User: The target is a CinA C-terminal domain-containing protein, possibly just one domain of it, and the design is a 66-residue minibinder.

Target sequence: MVERLGDDYFGRDGETLERVVGRMLAQRSLMVSVAESCTGGLVGHRITSIPGSSAYFERGVMVYTNRAKHELLGVPEEVLRAHGAVSGQCAEAMVRGVCRLGGSACGLAVTGIAGPDGGTPTKPVGTVWVGVAVNSQAAAHHFLFDGDRAAVKWQSAQAALDLLRRALLASR

Starting binder: QKKNYRLFQNDGKKIYLFVKINKSPETPRYKFFKLDKKDKEKRKEAEKYLDDEAKEILDEILEELQ

Predicted starting complex, target first:
Amino acid sequence: MVERLGDDYFGRDGETLERVVGRMLAQRSLMVSVAESCTGGLVGHRITSIPGSSAYFERGVMVYTNRAKHELLGVPEEVLRAHGAVSGQCAEAMVRGVCRLGGSACGLAVTGIAGPDGGTPTKPVGTVWVGVAVNSQAAAHHFLFDGDRAAVKWQSAQAALDLLRRALLASR
Amino acid sequence: QKKNYRLFQNDGKKIYLFVKINKSPETPRYKFFKLDKKDKEKRKEAEKYLDDEAKEILDEILEELQ
């Protein structure tokens, strides 16, 4: 029954996504570093809620301004100027930057518009980009989440952790 | 052909479903559902976004919840 869902199903014993991801990282001796903007530390908070997570969690950085994204993570100023902070190009640069900063094989980056303000017609409130990297393979994923500011932040963290889980499954 | 993105989590009391809700090549949109046996309207809403196989599996998992 649940076998028919394959990778679209997890948490068989009531496990959280962060616990499943943590086990996968630990089993493969992989480290993850996280760069957060709109999630404000929620991804790192969920990862560190698992006792012993220092075995696979290298660092989390919050980069809430364009200046911080550039100075700390090396996001090119041209990317920020041409595409903005909420863009696939920025998310990919952020995840590559945090992996380099942490010396880690895995990375997550989240940038988006949690609202209630800050949306535009082309990037409405709820627009989020997630960068995921495993072993030098980086990609950015585009989402439009419903709900208020807290719901957008929650869904962003959930999507980021699940994308890492799926990338780990695919990278064998 | 790829199926719509969907992610099921079973915590023994509820089913948590994260699902892509649009079919077009436009920006993908997602919803998060917290489902139990009792709230048939929320279950019906979530099922709008599932293929027939996924609906059948959801129904079976929900019937097994306490």

Which site are we looking at?

Expert: It takes in the target's N-terminal stretch from M1 to L17, a strand and loop from A140 to D146, and a helix from W154 to R166. All structures and outcomes here are model predictions, so experiments might show something different.

User: Edits are always to the binder, and each variant is compared with the running best. The starting design has no reliable pose, so no contacts to go on. Does N10D/I57V, in its first strand and second helix, favour binding or disfavour it?

Expert: It is predicted to favour it, and becomes the running best. Binder D10 forms a salt bridge with target R12 and hydrogen-bonds to Y9 and the backbone of G11, D13 and G14, despite the like charge of D13 nearby. Binder V57 packs against target V2, R4 and L5. Charge pairing and compact packing may both help, but their shares can't be separated.

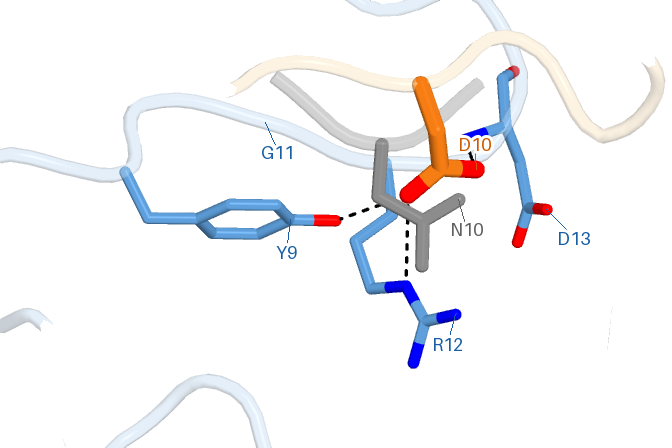
N10D near target Y9, G11, R12 and D13, with the old side chain gray, the new one orange and target residues blue. These views use one predicted model apiece and draw its polar contacts as dashes; some don't hold up in repeat predictions, and the text doesn't count them.

User: Binder Y30, in the third strand, rests on target F143 and F145 and pairs its backbone with L144. Does Y30V improve or worsen binding?

Expert: It improves predicted binding and is carried forward. Valine keeps those contacts. Binder T27 now reaches target H142 and F143, and the backbone of binder R6 bonds to target R166, which binder Y5 leaves. A smaller, strand-friendly side chain probably lets the strands sit together better.

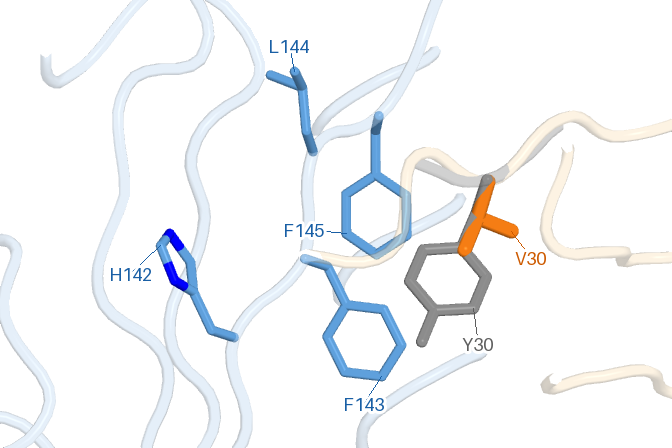
Y30V beside target H142, F143, L144 and F145.

User: Binder loop residue R29 lies against target L144 and forms a salt bridge with D146, while binder F32, in the third strand, packs against target W154. What is the expected effect of R29Q/F32I?

Expert: It is expected to diminish binding, and is dropped. No dependable pose emerges. Glutamine cannot make the salt bridge and isoleucine has no aromatic ring, so either edit could be responsible.

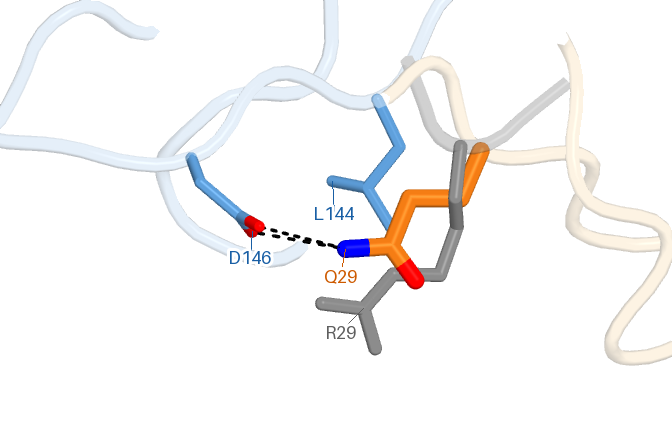
R29Q with target L144 and D146.

User: Binder R6, in the first strand, makes a salt bridge with target D8, besides its backbone bond to R166. Does R6S favour binding or disfavour it?

Expert: The prediction strongly disfavours it, and the pose becomes uncertain. Serine is short and uncharged, so losing the pairing with target D8 is the likely cause.

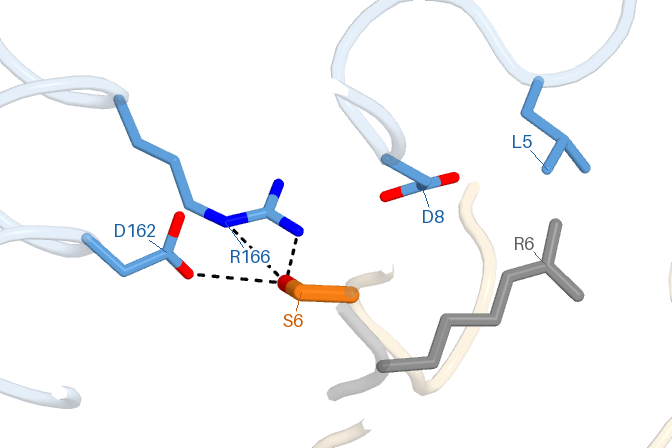
R6S among target L5, D8, D162 and R166.

User: Binder D10 pairs with target R12, and binder V57 nestles against target M1, V2, R4 and L5. Can you tell me whether D10R/V57F improves or worsens binding?

Expert: It worsens predicted binding, with no settled pose. Arginine may repel target R12, and phenylalanine may crowd the space valine fills.

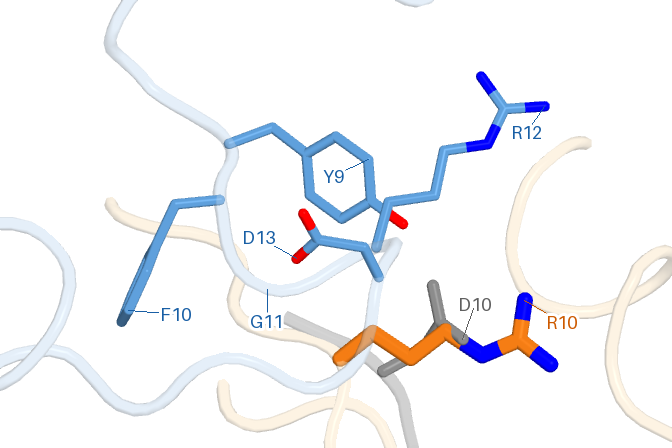
D10R beside the target loop from Y9 to D13.

User: D10G/V30Y changes the binder's partner for target R12 again, along with the valine lying on target F143 and F145. What effect is expected?

Expert: Diminished binding is expected, and the binder's placement is unclear. Restoring tyrosine undoes an earlier gain, while glycine removes the charge and may loosen the strand. Glycine's own cost is unknown.

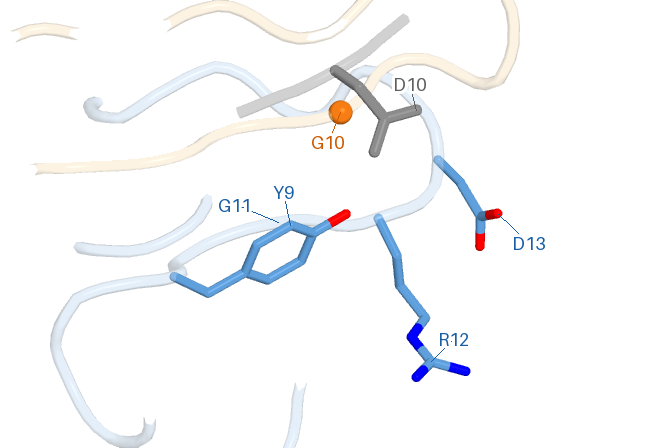
D10G near target Y9, G11, R12 and D13.

User: Binder Q9 touches target F10 and hydrogen-bonds to the backbone of E15, next to binder D10 and its salt bridge. Does Q9E/D10Y favour binding or disfavour it?

Expert: It is predicted to disfavour it, leaving no trustworthy pose. Glutamate lacks the amide that can donate a hydrogen bond, and tyrosine lacks the charge to pair with target R12. Either loss might matter.

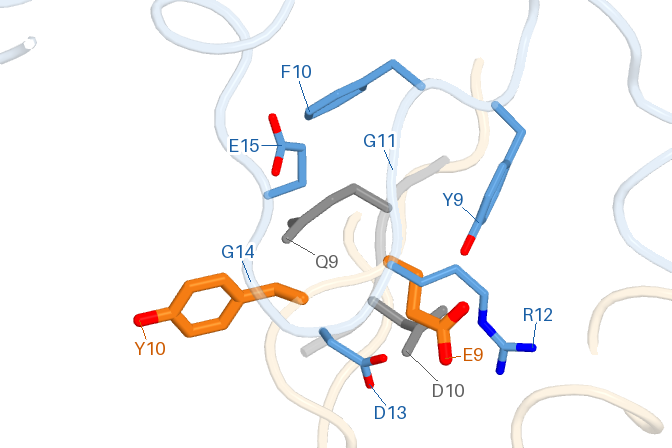
Q9E/D10Y laid onto the earlier pose, along target Y9 to E15.

User: Binder F8 packs against target L5 and Y9 and pairs its backbone with D8 and F10. Binder E64, in the second helix, touches target M1 and forms a salt bridge with R12. Does F8I/E64L improve or worsen binding?

Expert: It greatly worsens predicted binding, and the pose is no longer reliable. Removing both an aromatic ring and a salt bridge plausibly loosens the hold on the target's N-terminal stretch, though neither edit is tested alone. Y30V remains the latest edit kept.

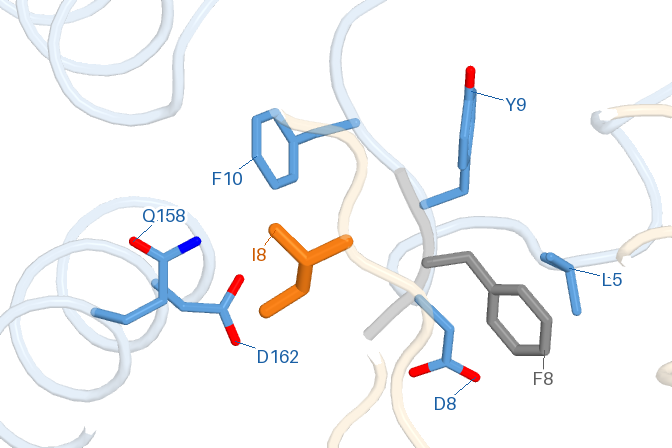
F8I with target L5, D8, Y9 and F10.

User: Binder R6 pairs with target D8, and binder E60, also in the second helix, touches target M1 and pairs with R4. What is the expected effect of R6Q/E60D?

Expert: It is expected to diminish binding sharply, with no clear pose. Glutamine, like serine, lacks arginine's charge, which could be explanation enough. Aspartate keeps its charge but may fall short of target R4.

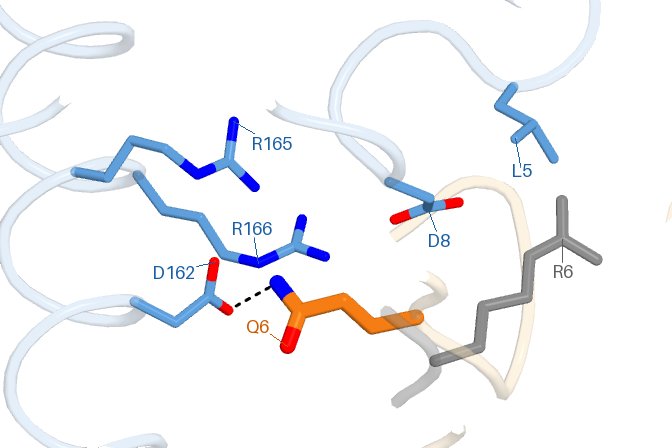
R6Q near target L5, D8, D162, R165 and R166.

User: Binder Y16, in the second strand, has no lasting contact with the target. Does Y16R favour binding or disfavour it?

Expert: Neither, the prediction suggests, so it isn't kept. Arginine finds no steady partner either, which probably explains the tie. Elsewhere, binder D10 shifts its backbone bonds along the target loop, and binder P28 meets target H142.

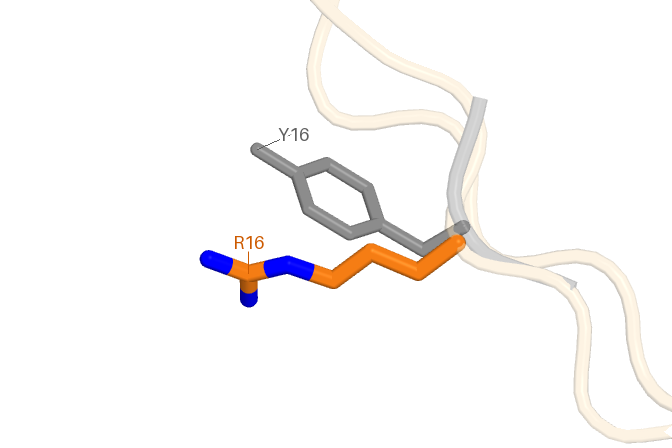
Y16R, with no target residue close enough to draw.

User: Binder loop residue D11 only grazes target D13 and G14, while binder F32 rests on target W154. Does D11F/F32L improve or worsen binding?

Expert: Neither; it looks neutral in the prediction and is set aside. Binder F11 makes no stable contact, and L32 just brushes target W154 and Q155. Binder Q9 gains a bond to target Q158, while binder D10 loses its salt bridge. Gains and losses may cancel, and the ring at position 32 seems dispensable.

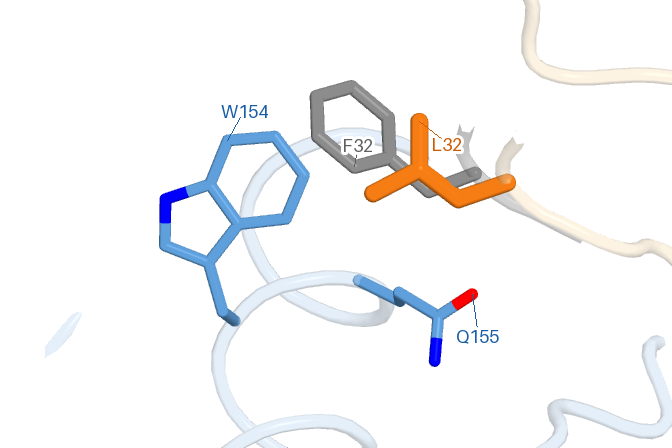
F32L beside target W154 and Q155.

User: Binder T27, in a loop, hydrogen-bonds to target H142 and packs against H142 and F143. What should I expect from T27V?

Expert: It is expected to have essentially no effect, so the running best stands. The similarly shaped valine keeps the packing without the hydrogen bond, and binder P28 gains contact with target H142. Shape appears to matter more here than the hydroxyl.

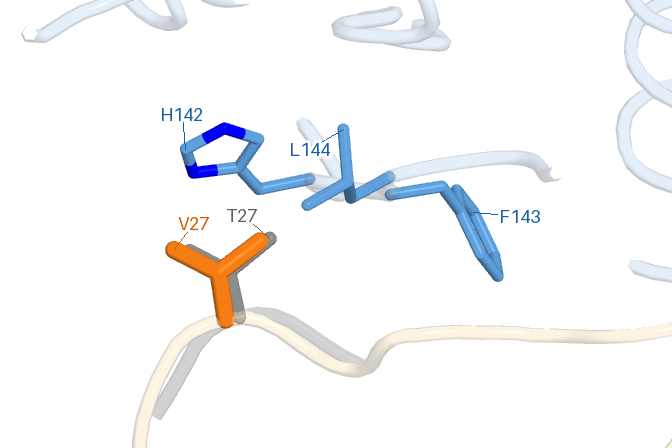
T27V with target H142, F143 and L144.

User: Binder K2, in a loop at the start of the chain, has no steady partner, and binder F32 still lies on target W154. Does K2I/F32E favour binding or disfavour it?

Expert: It is predicted to favour it, giving a new running best. Binder I2 packs against target L163, while E32 scarcely reaches W154. Binder Y5 gains target F143 and binder Q9 switches from target E15 to Q158, though binder D10 loses its salt bridge. The added hydrophobic packing may help, but neither edit is isolated.

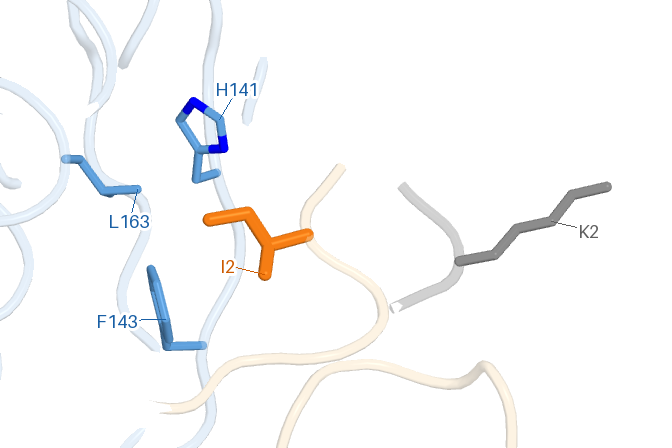
K2I near target H141, F143 and L163, with the old binder laid onto the new pose.

User: Binder F18, in the second strand, packs against target F145, Q155, Q158 and A159. Does F18N improve or worsen binding?

Expert: It improves predicted binding and is carried forward. Asparagine only skims target Q155 and Q158, so the contacts don't explain the gain. Perhaps the ring crowds the target helix, and a small polar side chain suits those glutamines better.

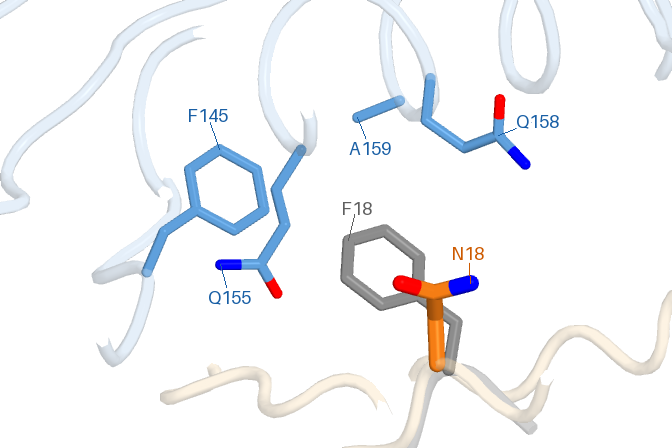
F18N among target F145, Q155, Q158 and A159.

User: Binder Y16 still has no steady contact, and binder T27 still sits against target H142 and F143. What is the expected effect of Y16R/T27V now?

Expert: It is expected to enhance binding, and becomes the running best. Binder R16 now lies against target W154, and V27 keeps threonine's packing. Binder L7 gains target Q158, and binder E32 gains Q155. Each edit is neutral alone on an earlier design, so the combination or the intervening edits may matter. Possibly the smaller residues at binder positions 18 and 32 let arginine reach the tryptophan ring.

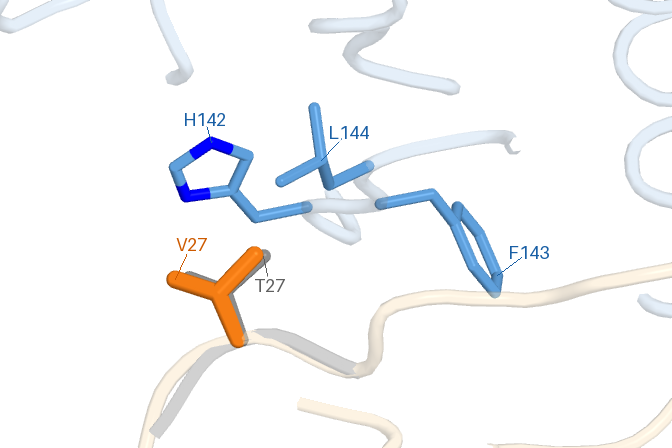
T27V against target H142, F143 and L144.

User: In the first strand, binder Y5 packs against target F143 and hydrogen-bonds to D162, while binder Q9 touches target F10 and bonds to Q158. Does Y5W/Q9Y favour binding or disfavour it?

Expert: The prediction heavily disfavours it, so it is dropped. Binder W5 still bonds to target D162 but trades F143 for A159. Binder Y9 loses the bond to target Q158 and hardly touches F10 and G11. Binder I2, L7 and D10 also lose contacts, suggesting that the added bulk unseats the strand.

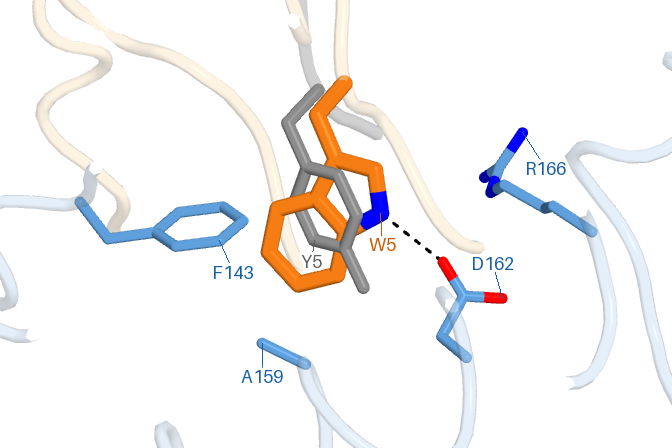
Y5W near target F143, A159, D162 and R166.

User: Binder R6 retains its salt bridge to target D8 and its backbone bond to R166. Does R6S improve or worsen binding in this background?

Expert: It again worsens predicted binding greatly, leaving the pose undetermined. The contacts gained elsewhere apparently cannot replace the arginine.

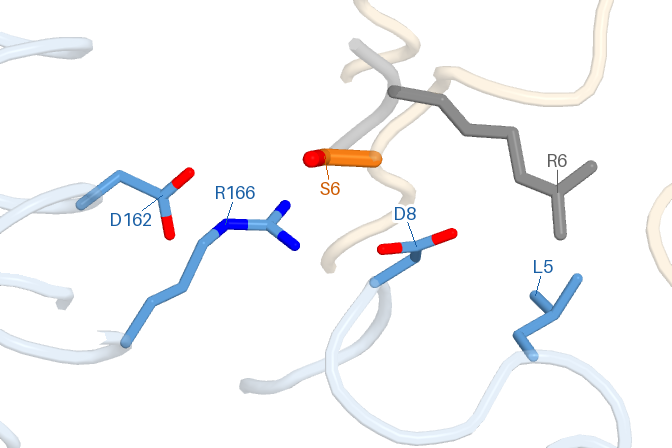
R6S laid onto the earlier pose, near target L5, D8, D162 and R166.

User: R6S/Q9E changes that partner of target D8 together with the glutamine that touches target F10 and bonds to Q158. What effect is expected?

Expert: A large drop in binding is expected, with no credible pose. R6S alone does as much, so this says little about glutamate beyond its failure to compensate.

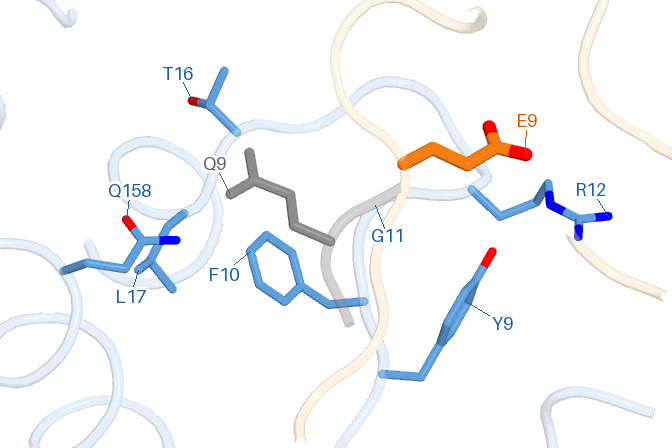
Q9E laid onto the earlier pose, near target Y9, F10, R12 and Q158.

User: Which design comes out best overall?

Expert: The one carrying K2I/N10D/Y16R/F18N/T27V/Y30V/F32E/I57V. Its predicted binding is far better than the start's, and its modelled interface is confident.

Final binder: QIKNYRLFQDDGKKIRLNVKINKSPEVPRVKEFKLDKKDKEKRKEAEKYLDDEAKEVLDEILEELQ

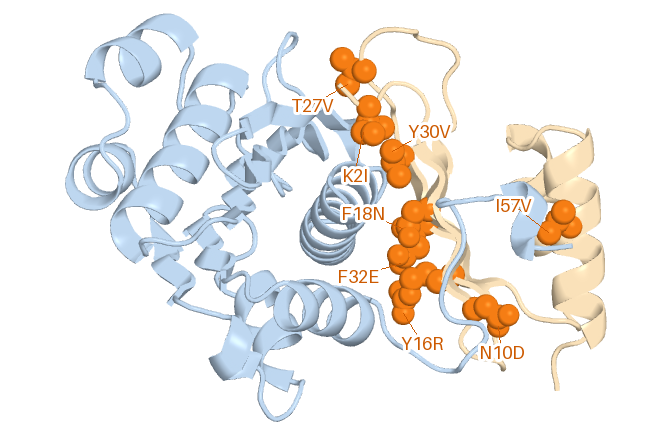
The whole final complex, with the target pale blue, the binder pale orange and side chains that differ from the start as orange spheres.

User: So what does this target want from a binder?

Expert: The predictions favour backbone pairing in two places: the binder's first strand with target D8 and F10, and binder residues 28 to 30 with target L144 and D146.

On the first strand, the clearest preference is for binder R6, opposite target D8. The best design also has aromatic Y5 against target F143 and D162, aromatic F8 against target L5 and Y9, polar Q9 bonded to target Q158, and acidic D10 paired once more with target R12. Support for these comes only from combined edits.

On the target's strand, compact binder V30 is favoured over tyrosine against F143 and F145. Binder V27 and I2, the latter now on target H141, add packing, and binder R29 pairs with target D146. Facing the target helix, the predictions favour small, polar binder N18, with R16 and E32 beside target W154. The binder's second helix sets V57 and I61 against target V2 and its neighbours, E56 and E60 against R4, and E64 against R12.

Above all, the predictions argue against removing the charge at binder position 6. They also disfavour aromatic rings at binder positions 18 and 30, enlarging 5 and 9 together, and replacing F8 and E64 together.